A protein surface that mixes exposed backbone, nonpolar patches and charged side chains poses a problem of balance: a partner must replace the hydrogen bonds to water that it disrupts while fitting the shapes and charges around them. The site on this target, an mRNA interferase from Microbacteriaceae, presented that mixture across strands, loops and helices.

Target sequence: MRRGDVVAVRPDPAEPGEASKTRPCLVVSNDGANEAATTMGRGTITIVPVTTNVANARGEFQVLVSDGEALEAMGLTSTSKVQAEQVRTVSVERLAGIRGAAPGWVMQQVDHALRFHLSL

Starting minibinder, 72 residues: QSPFWPSPSDYDLAALAARLNGNPRARAAFDAAVRRRGPSPDISDRLDILLDLYLNGAFDDDDARRRRRRSQ

A model of the two together, with the target as the first chain:
Amino acid sequence: MRRGDVVAVRPDPAEPGEASKTRPCLVVSNDGANEAATTMGRGTITIVPVTTNVANARGEFQVLVSDGEALEAMGLTSTSKVQAEQVRTVSVERLAGIRGAAPGWVMQQVDHALRFHLSL
Amino acid sequence: QSPFWPSPSDYDLAALAARLNGNPRARAAFDAAVRRRGPSPDISDRLDILLDLYLNGAFDDDDARRRRRRSQ
């Protein structure tokens, strides 16, 4: 698992039979942190949720993805937005698989959105 | 409770960033830690510093500090 991967995330608490409720999230933690968390099996990573609810998209802190090649690479089926304002940690125990990976230009826009929104 | 994101083990980093930016003492500590990482740490490094500062009590108010001392 690497920075830029799109991962399926289960609800917390995870119900083993609740496979239907995963959400796509973009991994934004660095690969050293990702490897450490997955090696421990109980660590956390940092993600940004992805949604198909694209109403009220805010260009400065949300990244709209409508390009067909980018959507396919990310394992997304329709126009989506990456919600940088929703950035959070999640336990690796909530991960339900990798759906794809964001292209470099998407990651650059996400990095800008995170810096802009968080004022870090 | 609210089903997807409300776990105490999940840290809402946008909320923590807002708290950092409203706390001059915590912001100063953040800026110093960023400077120690190098001339231009990326956003992943900045998010790590933010979380580390929060978990180490840099955002605590006077009541939280008082409770941490507890032995009274």

Nothing was tested at the bench; the structures and all changes in binding were computed predictions. Each trial altered the best design so far, called the incumbent, and was ranked against it. Edits were carried forward only where stated.

## Trial 1: Two arginines

R27E+R46M ranked far worse than the starting design. Binder Arg27 had hydrogen-bonded to the backbone of target Ser119, and binder Arg46 to that of the terminal Leu120. The variant had no reliable predicted placement. Removing two positive donors near the target's C-terminus probably outweighed any relief of repulsion from target Arg115.

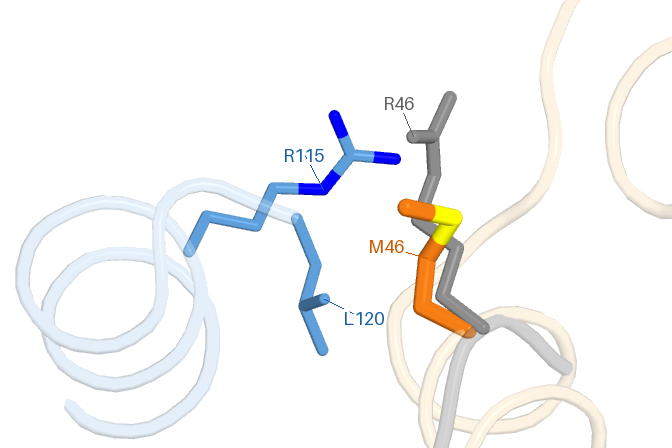
R46M overlaid on the earlier pose, with the old side chain gray, the new one orange, and target Arg115 and Leu120 blue. Throughout, dashed lines are the polar contacts of just the one model drawn; a bond that most other predictions lack is treated as absent in the text.

## Trial 2: Positions 11 and 43

Y11R+I43K also ranked far worse, leaving the binding geometry uncertain. Binder Tyr11 had held target Thr89 through backbone hydrogen bonds, which arginine could in principle retain. Binder Ile43 had rested against target Asp111, Leu114, Arg115 and Leu120, so a charge among those leucines was a plausible, unisolated cause.

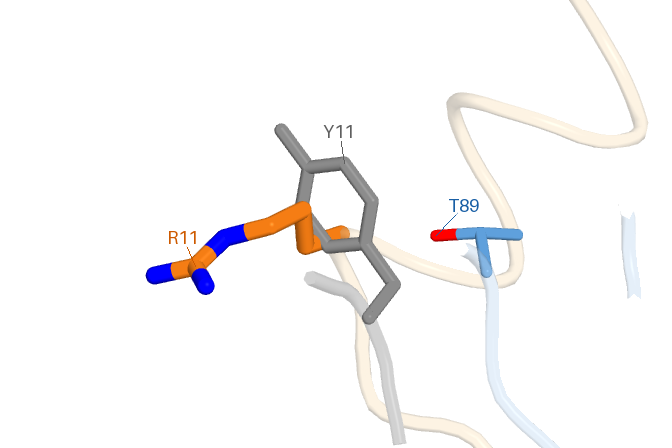
Y11R beside target Thr89.

## Trial 3: Positions 11, 13 and 27

With Y11T+L13V+R27L, the design ranked far worse and could not be placed with confidence. Binder Tyr11 and Leu13 had paired backbones with target Thr89 and Val87, and the leucine also touched target Thr46. Valine offered less reach, while leucine at binder position 27 could not reproduce arginine's hydrogen bond. Any of the three edits may have contributed.

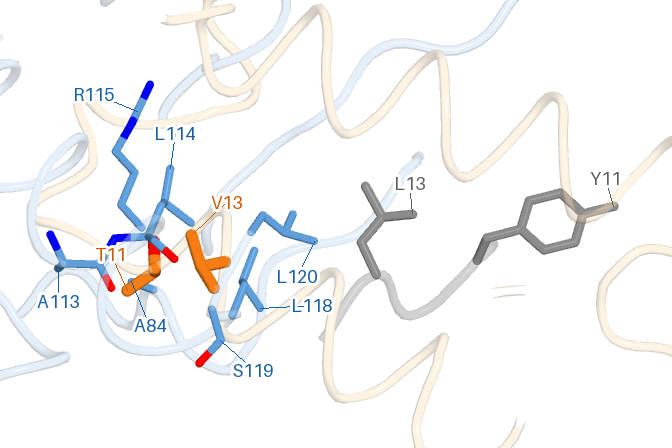
L13V and Y11T superimposed on the earlier pose, with target residues including Ala84, Leu114 and Leu118.

## Trial 4: A loop proline

P6D left the ranking essentially unchanged. Neither proline nor aspartate at this binder position kept a steady contact with the target.

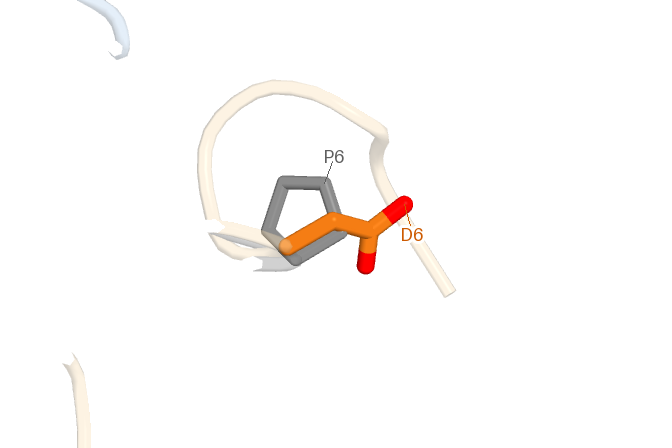
P6D, with no target residue near enough to draw.

## Trial 5: Smaller loop residues

S9G+D10S+D42S ranked better and became the incumbent. Binder Asp10 had touched target Val90 and formed a salt bridge with target Arg94; serine instead hydrogen-bonded to the backbone of target Thr89. Binder Gly9 added a backbone hydrogen bond to that same threonine, while Ser42 made no lasting contact.

Elsewhere, binder Ser7 gained a hydrogen bond to target Arg94, and binder Ser44 and Leu47 met target Ser29 and Leu120, respectively, although binder Trp5 lost target Val90. A better-seated loop may have explained the gain, but no edit could be credited alone.

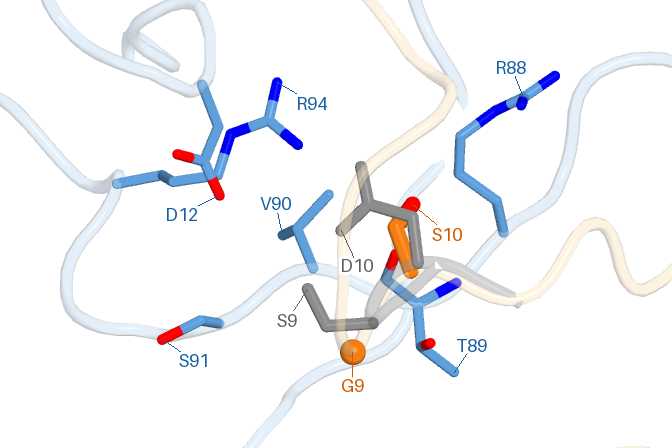
D10S and S9G near target Thr89, Val90 and Arg94.

## Trial 6: Positions 13 and 30

L13E+F30V ranked far worse, with no dependable binding arrangement. Binder Leu13 had lain against target Val87 and Thr89, and binder Phe30 against target Leu120. Burying a carboxylate at the first site and shrinking the side chain at the second could both have been costly.

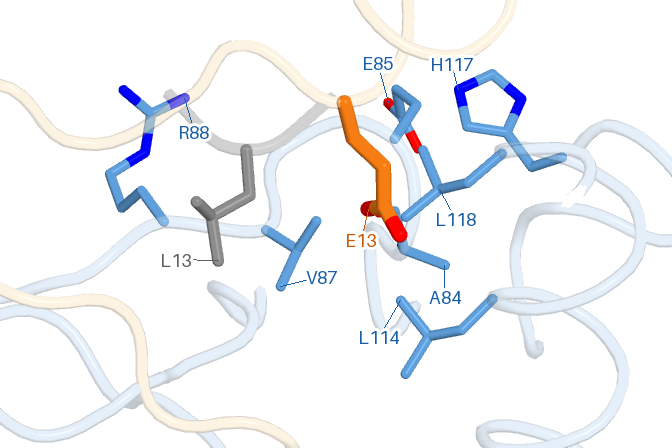
L13E laid over the earlier pose, near target Glu85, Val87 and Leu118.

## Trial 7: Positions 30 and 46

The pair F30L+R46I ranked far worse. Both original binder residues had contacted target Leu120, and the variant's position was unresolved. Isoleucine could not supply arginine's hydrogen bond, and leucine lacked the broad aromatic face, suggesting a poorer fit around the target's terminus.

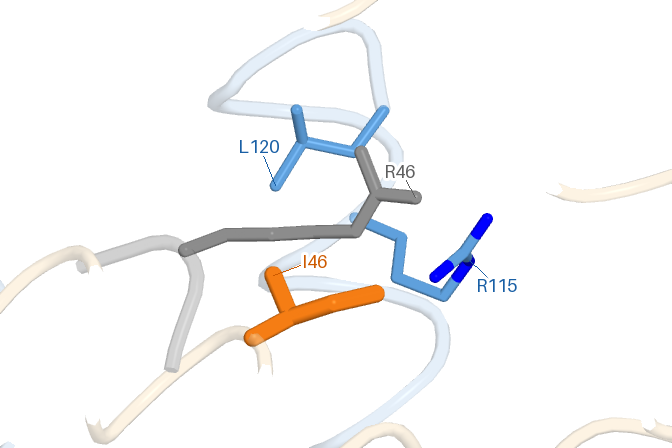
R46I beside target Arg115 and Leu120.

## Trial 8: A longer acid

D48E ranked better and was kept. Aspartate in the binder's third helix had only grazed target Asn30; glutamate brushed target Ala33 as well. Such faint contacts did not explain the improvement.

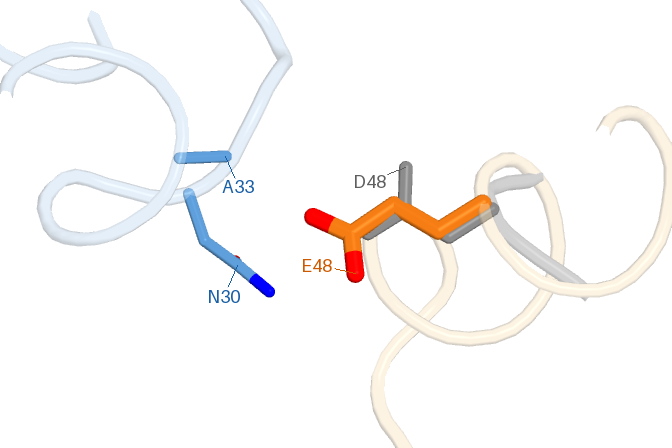
D48E with target Asn30 and Ala33.

## Trial 9: Positions 4, 45 and 48

F4E+D45E+E48L ranked worse. Binder Phe4 had nestled among target Val9, Arg10, Pro11 and Arg23, its backbone hydrogen-bonded to target Arg94; glutamate merely skimmed target Asp12. Binder Glu45 lost aspartate's hydrogen bond to target Asn30, while position 48 remained peripheral. The missing ring seemed the likeliest cause, though it was not isolated.

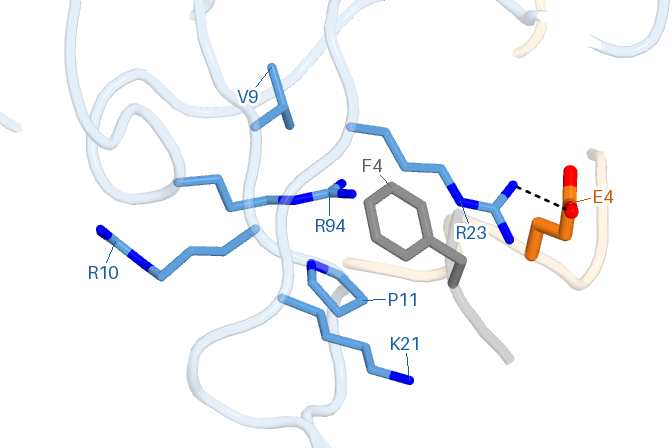
F4E among target Val9, Arg10, Pro11 and Arg23.

## Trial 10: Alanine to tyrosine

On its own, A17Y ranked far worse. Binder Ala17 had fitted against target Leu118 and Leu120, whereas the tyrosine variant yielded no trustworthy complex. A space suited to a methyl group probably could not admit a phenol ring.

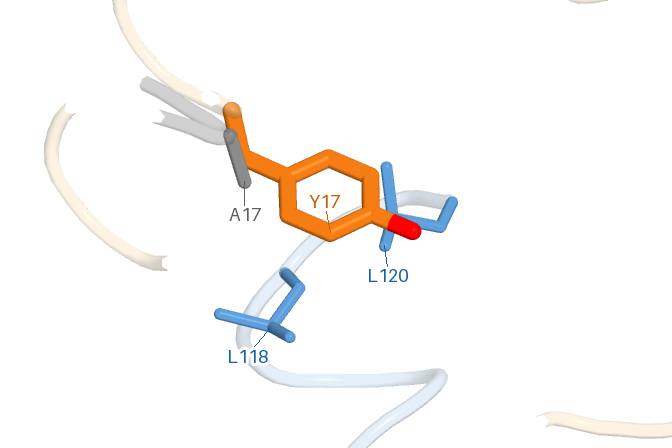
A17Y overlaid on the earlier pose, beside target Leu118 and Leu120.

## Trial 11: Along the third helix

The ranking was worse for R46K+L51A. Binder Lys46 preserved the hydrogen bond and packing with target Leu120 but lost arginine's contact with target Arg115. Binder position 51 stayed marginal to target Thr89. Although binder Tyr11 gained packing on that threonine, binder Leu47 lost target Leu120, suggesting that the helix fitted less closely despite the conserved charge.

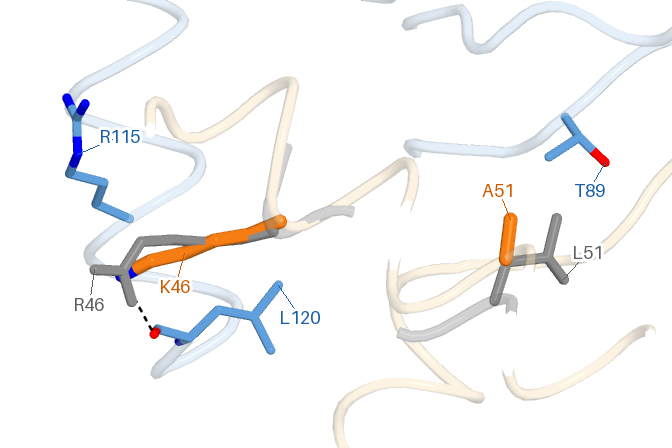
R46K and L51A with target Thr89, Arg115 and Leu120.

## Trial 12: Two aspartates

S10D+S42D, a partial return to the start, ranked worse. Binder Asp10 recovered its salt bridge with target Arg94 and touched target Thr89 and Val90, but the hydrogen bonds from binder positions 9 and 10 to that threonine disappeared. Binder position 42 only brushed target Asn30 either way. The salt bridge evidently did not offset the combined costs.

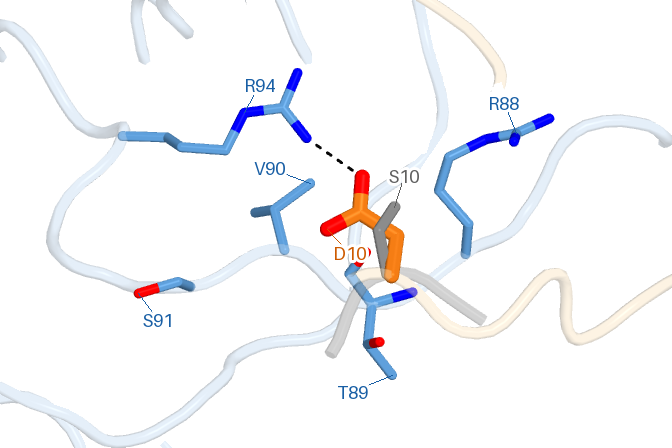
S10D near target Thr89, Val90, Ser91 and Arg94.

## Trial 13: Positions 10 and 61

S10D+D61S ranked about level with the incumbent. Binder Asp10 traded serine's hydrogen bond for packing against target Thr89, binder Leu13 gained target Thr46, and position 61 had no steady contact before or after. Aspartate at position 10 was therefore tolerable in some settings, and the preceding decline may have involved S42D.

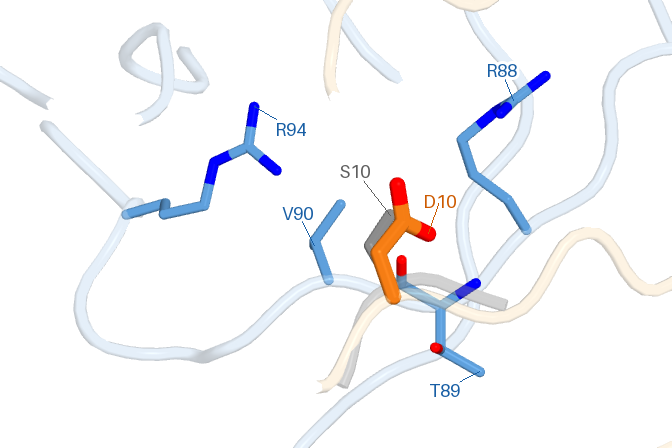
S10D beside target Arg88, Thr89, Val90 and Arg94.

## Trial 14: Glutamine and arginine

Y11Q+I43R ranked far worse and left no convincing placement. Glutamine could in principle preserve binder Tyr11's backbone bonds, whereas arginine put a charge where binder Ile43 had met target Leu114 and Leu120. This echoed trial 2, but position 11 had changed both times.

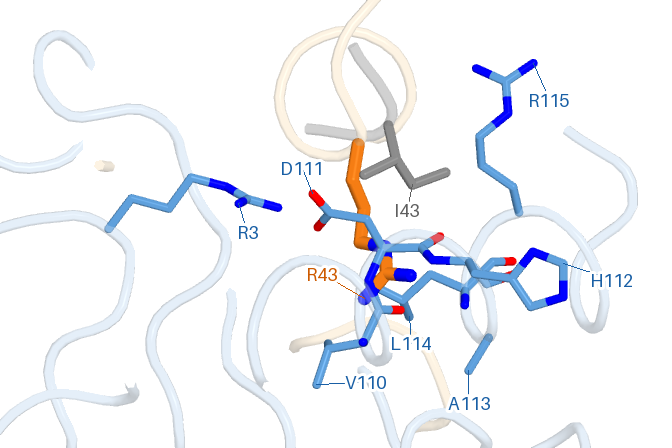
I43R superimposed on the earlier pose, near target Arg3, Asp111, Leu114 and Arg115.

## Trial 15: Aromatic substitutions

Together, F4W+L47Y+L51F ranked far worse, and the binder's location became uncertain. Binder Phe4 had fitted around target Pro11, binder Leu47 had met target Leu120, and binder Leu51 had grazed target Thr89. Every replacement was larger, making crowding a reasonable guess.

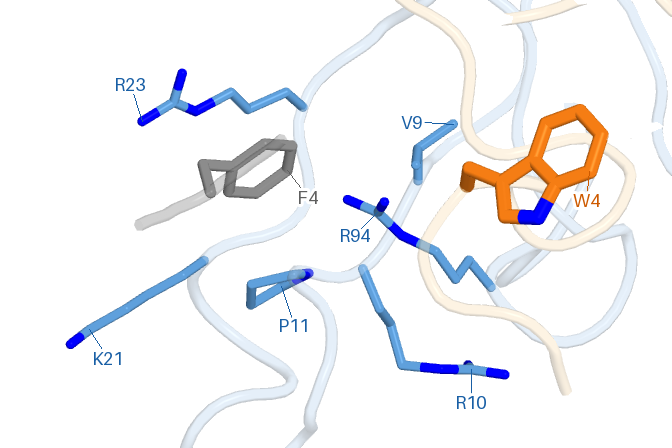
F4W laid over the earlier pose, among target Val9, Arg10, Pro11 and Arg23.

## Trial 16: Positions 6 and 63

P6D+D63S ranked better, and both edits were carried forward. Binder position 6 only skimmed target Asp12 before and after, and position 63 had no steady contact. Binder Trp5 gained packing against target Val9, but the contacts offered no clear explanation. P6D alone had been neutral in an earlier background, so D63S or the changed context may have mattered.

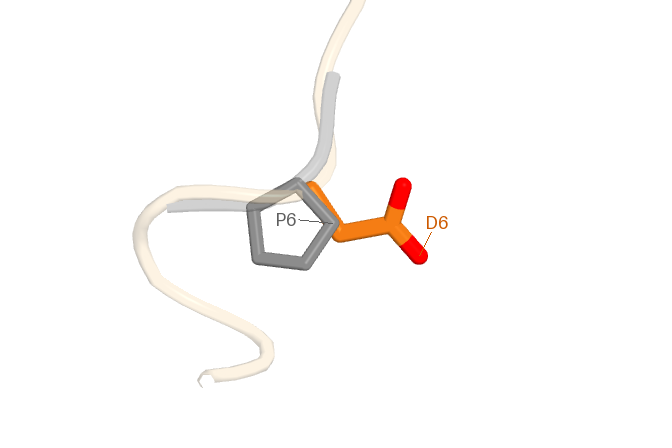
P6D, with no target residue within drawing range.

## Trial 17: Positions 5 and 41

W5F+P41V made no appreciable difference to the ranking. Like tryptophan, binder Phe5 contacted target Cys25, Ile47, Pro49 and Arg88. It exchanged target Val9 for Val90 and added a backbone hydrogen bond to target Arg94. Either residue at binder position 41 scarcely reached target Arg115.

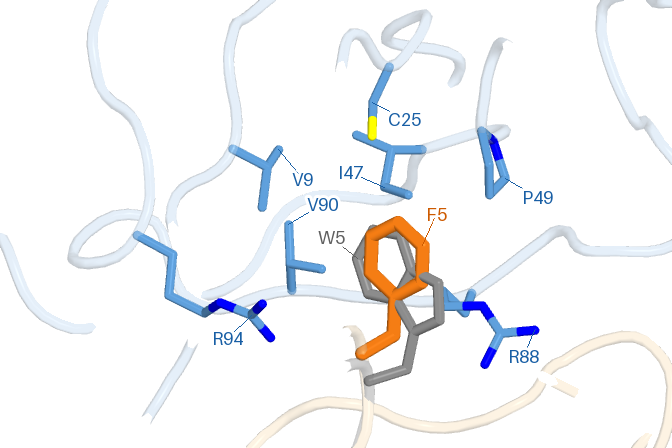
W5F among target Cys25, Ile47, Pro49 and Arg88.

## Trial 18: Phenylalanine to methionine

F4M ranked worse. Methionine retained only target Pro11, losing the packing with target Val9, Arg10 and Arg23 and the backbone bond to target Arg94. This single edit suggested that the flat ring supplied a fit that hydrophobicity alone could not.

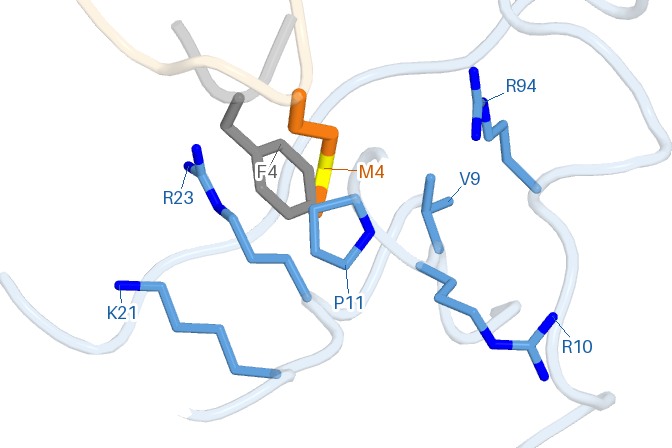
F4M with target Val9, Arg10, Pro11, Arg23 and Arg94.

## Trial 19: Tryptophan to phenylalanine

W5F alone ranked about the same, and the incumbent stayed. Binder Phe5 kept most of tryptophan's contacts and made the same exchanges as in trial 17, implying that either ring suited this patch.

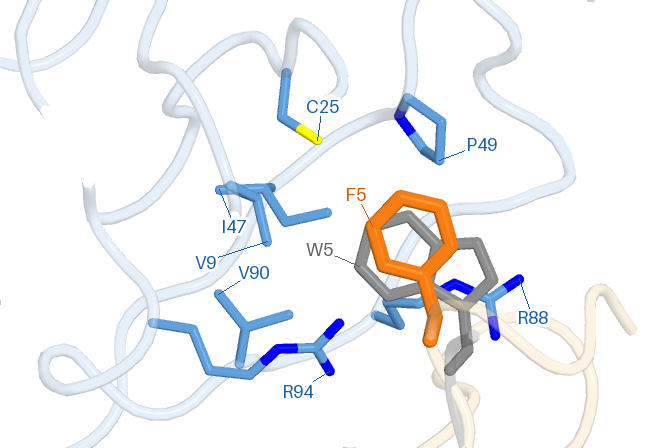
W5F near target Val9, Cys25, Ile47 and Val90.

## The resulting design

The overall best came from trial 16 and carried P6D+S9G+D10S+D42S+D48E+D63S. It ranked far better than the start, with a confidently predicted interface.

Final sequence: QSPFWDSPGSYDLAALAARLNGNPRARAAFDAAVRRRGPSPSISDRLEILLDLYLNGAFDDDSARRRRRRSQ

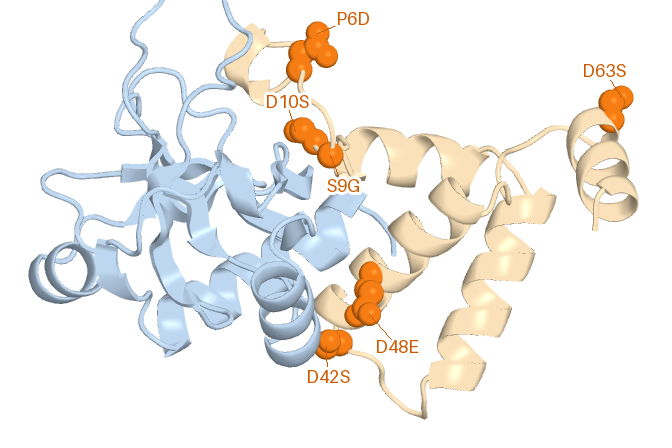
The final complex, with the target pale blue, the binder pale orange, and side chains that differ from the start as orange spheres.

The predictions favored two aromatic residues in the binder's opening loop: phenylalanine at position 4, against target Pro11 and Arg23, and tryptophan or phenylalanine at position 5, against target Cys25, Ile47 and Pro49. Binder Gly9, Ser10, Tyr11 and Leu13 then supplied hydrogen bonds, largely through backbone, to target Thr89 and Val87, with the leucine adding nonpolar packing.

Around the target's C-terminal leucines, the favored binder had a small Ala17 and nonpolar Phe30, Ile43 and Leu47, while its Asn21, Arg27 and Arg46 donated hydrogen bonds to target backbone. Nearby, binder Ser44 bonded to target Arg3 and Val28, binder Asp45 bonded to target Asn30, and glutamate was preferred to aspartate at binder position 48.

Single edits argued against tyrosine at binder position 17 and methionine at 4. Less directly, combined edits warned against charge at 13 or 43, larger rings at 4, 47 and 51, and replacing either interface arginine. Predicted gains came from adjusting loops and peripheral residues while leaving these anchors intact.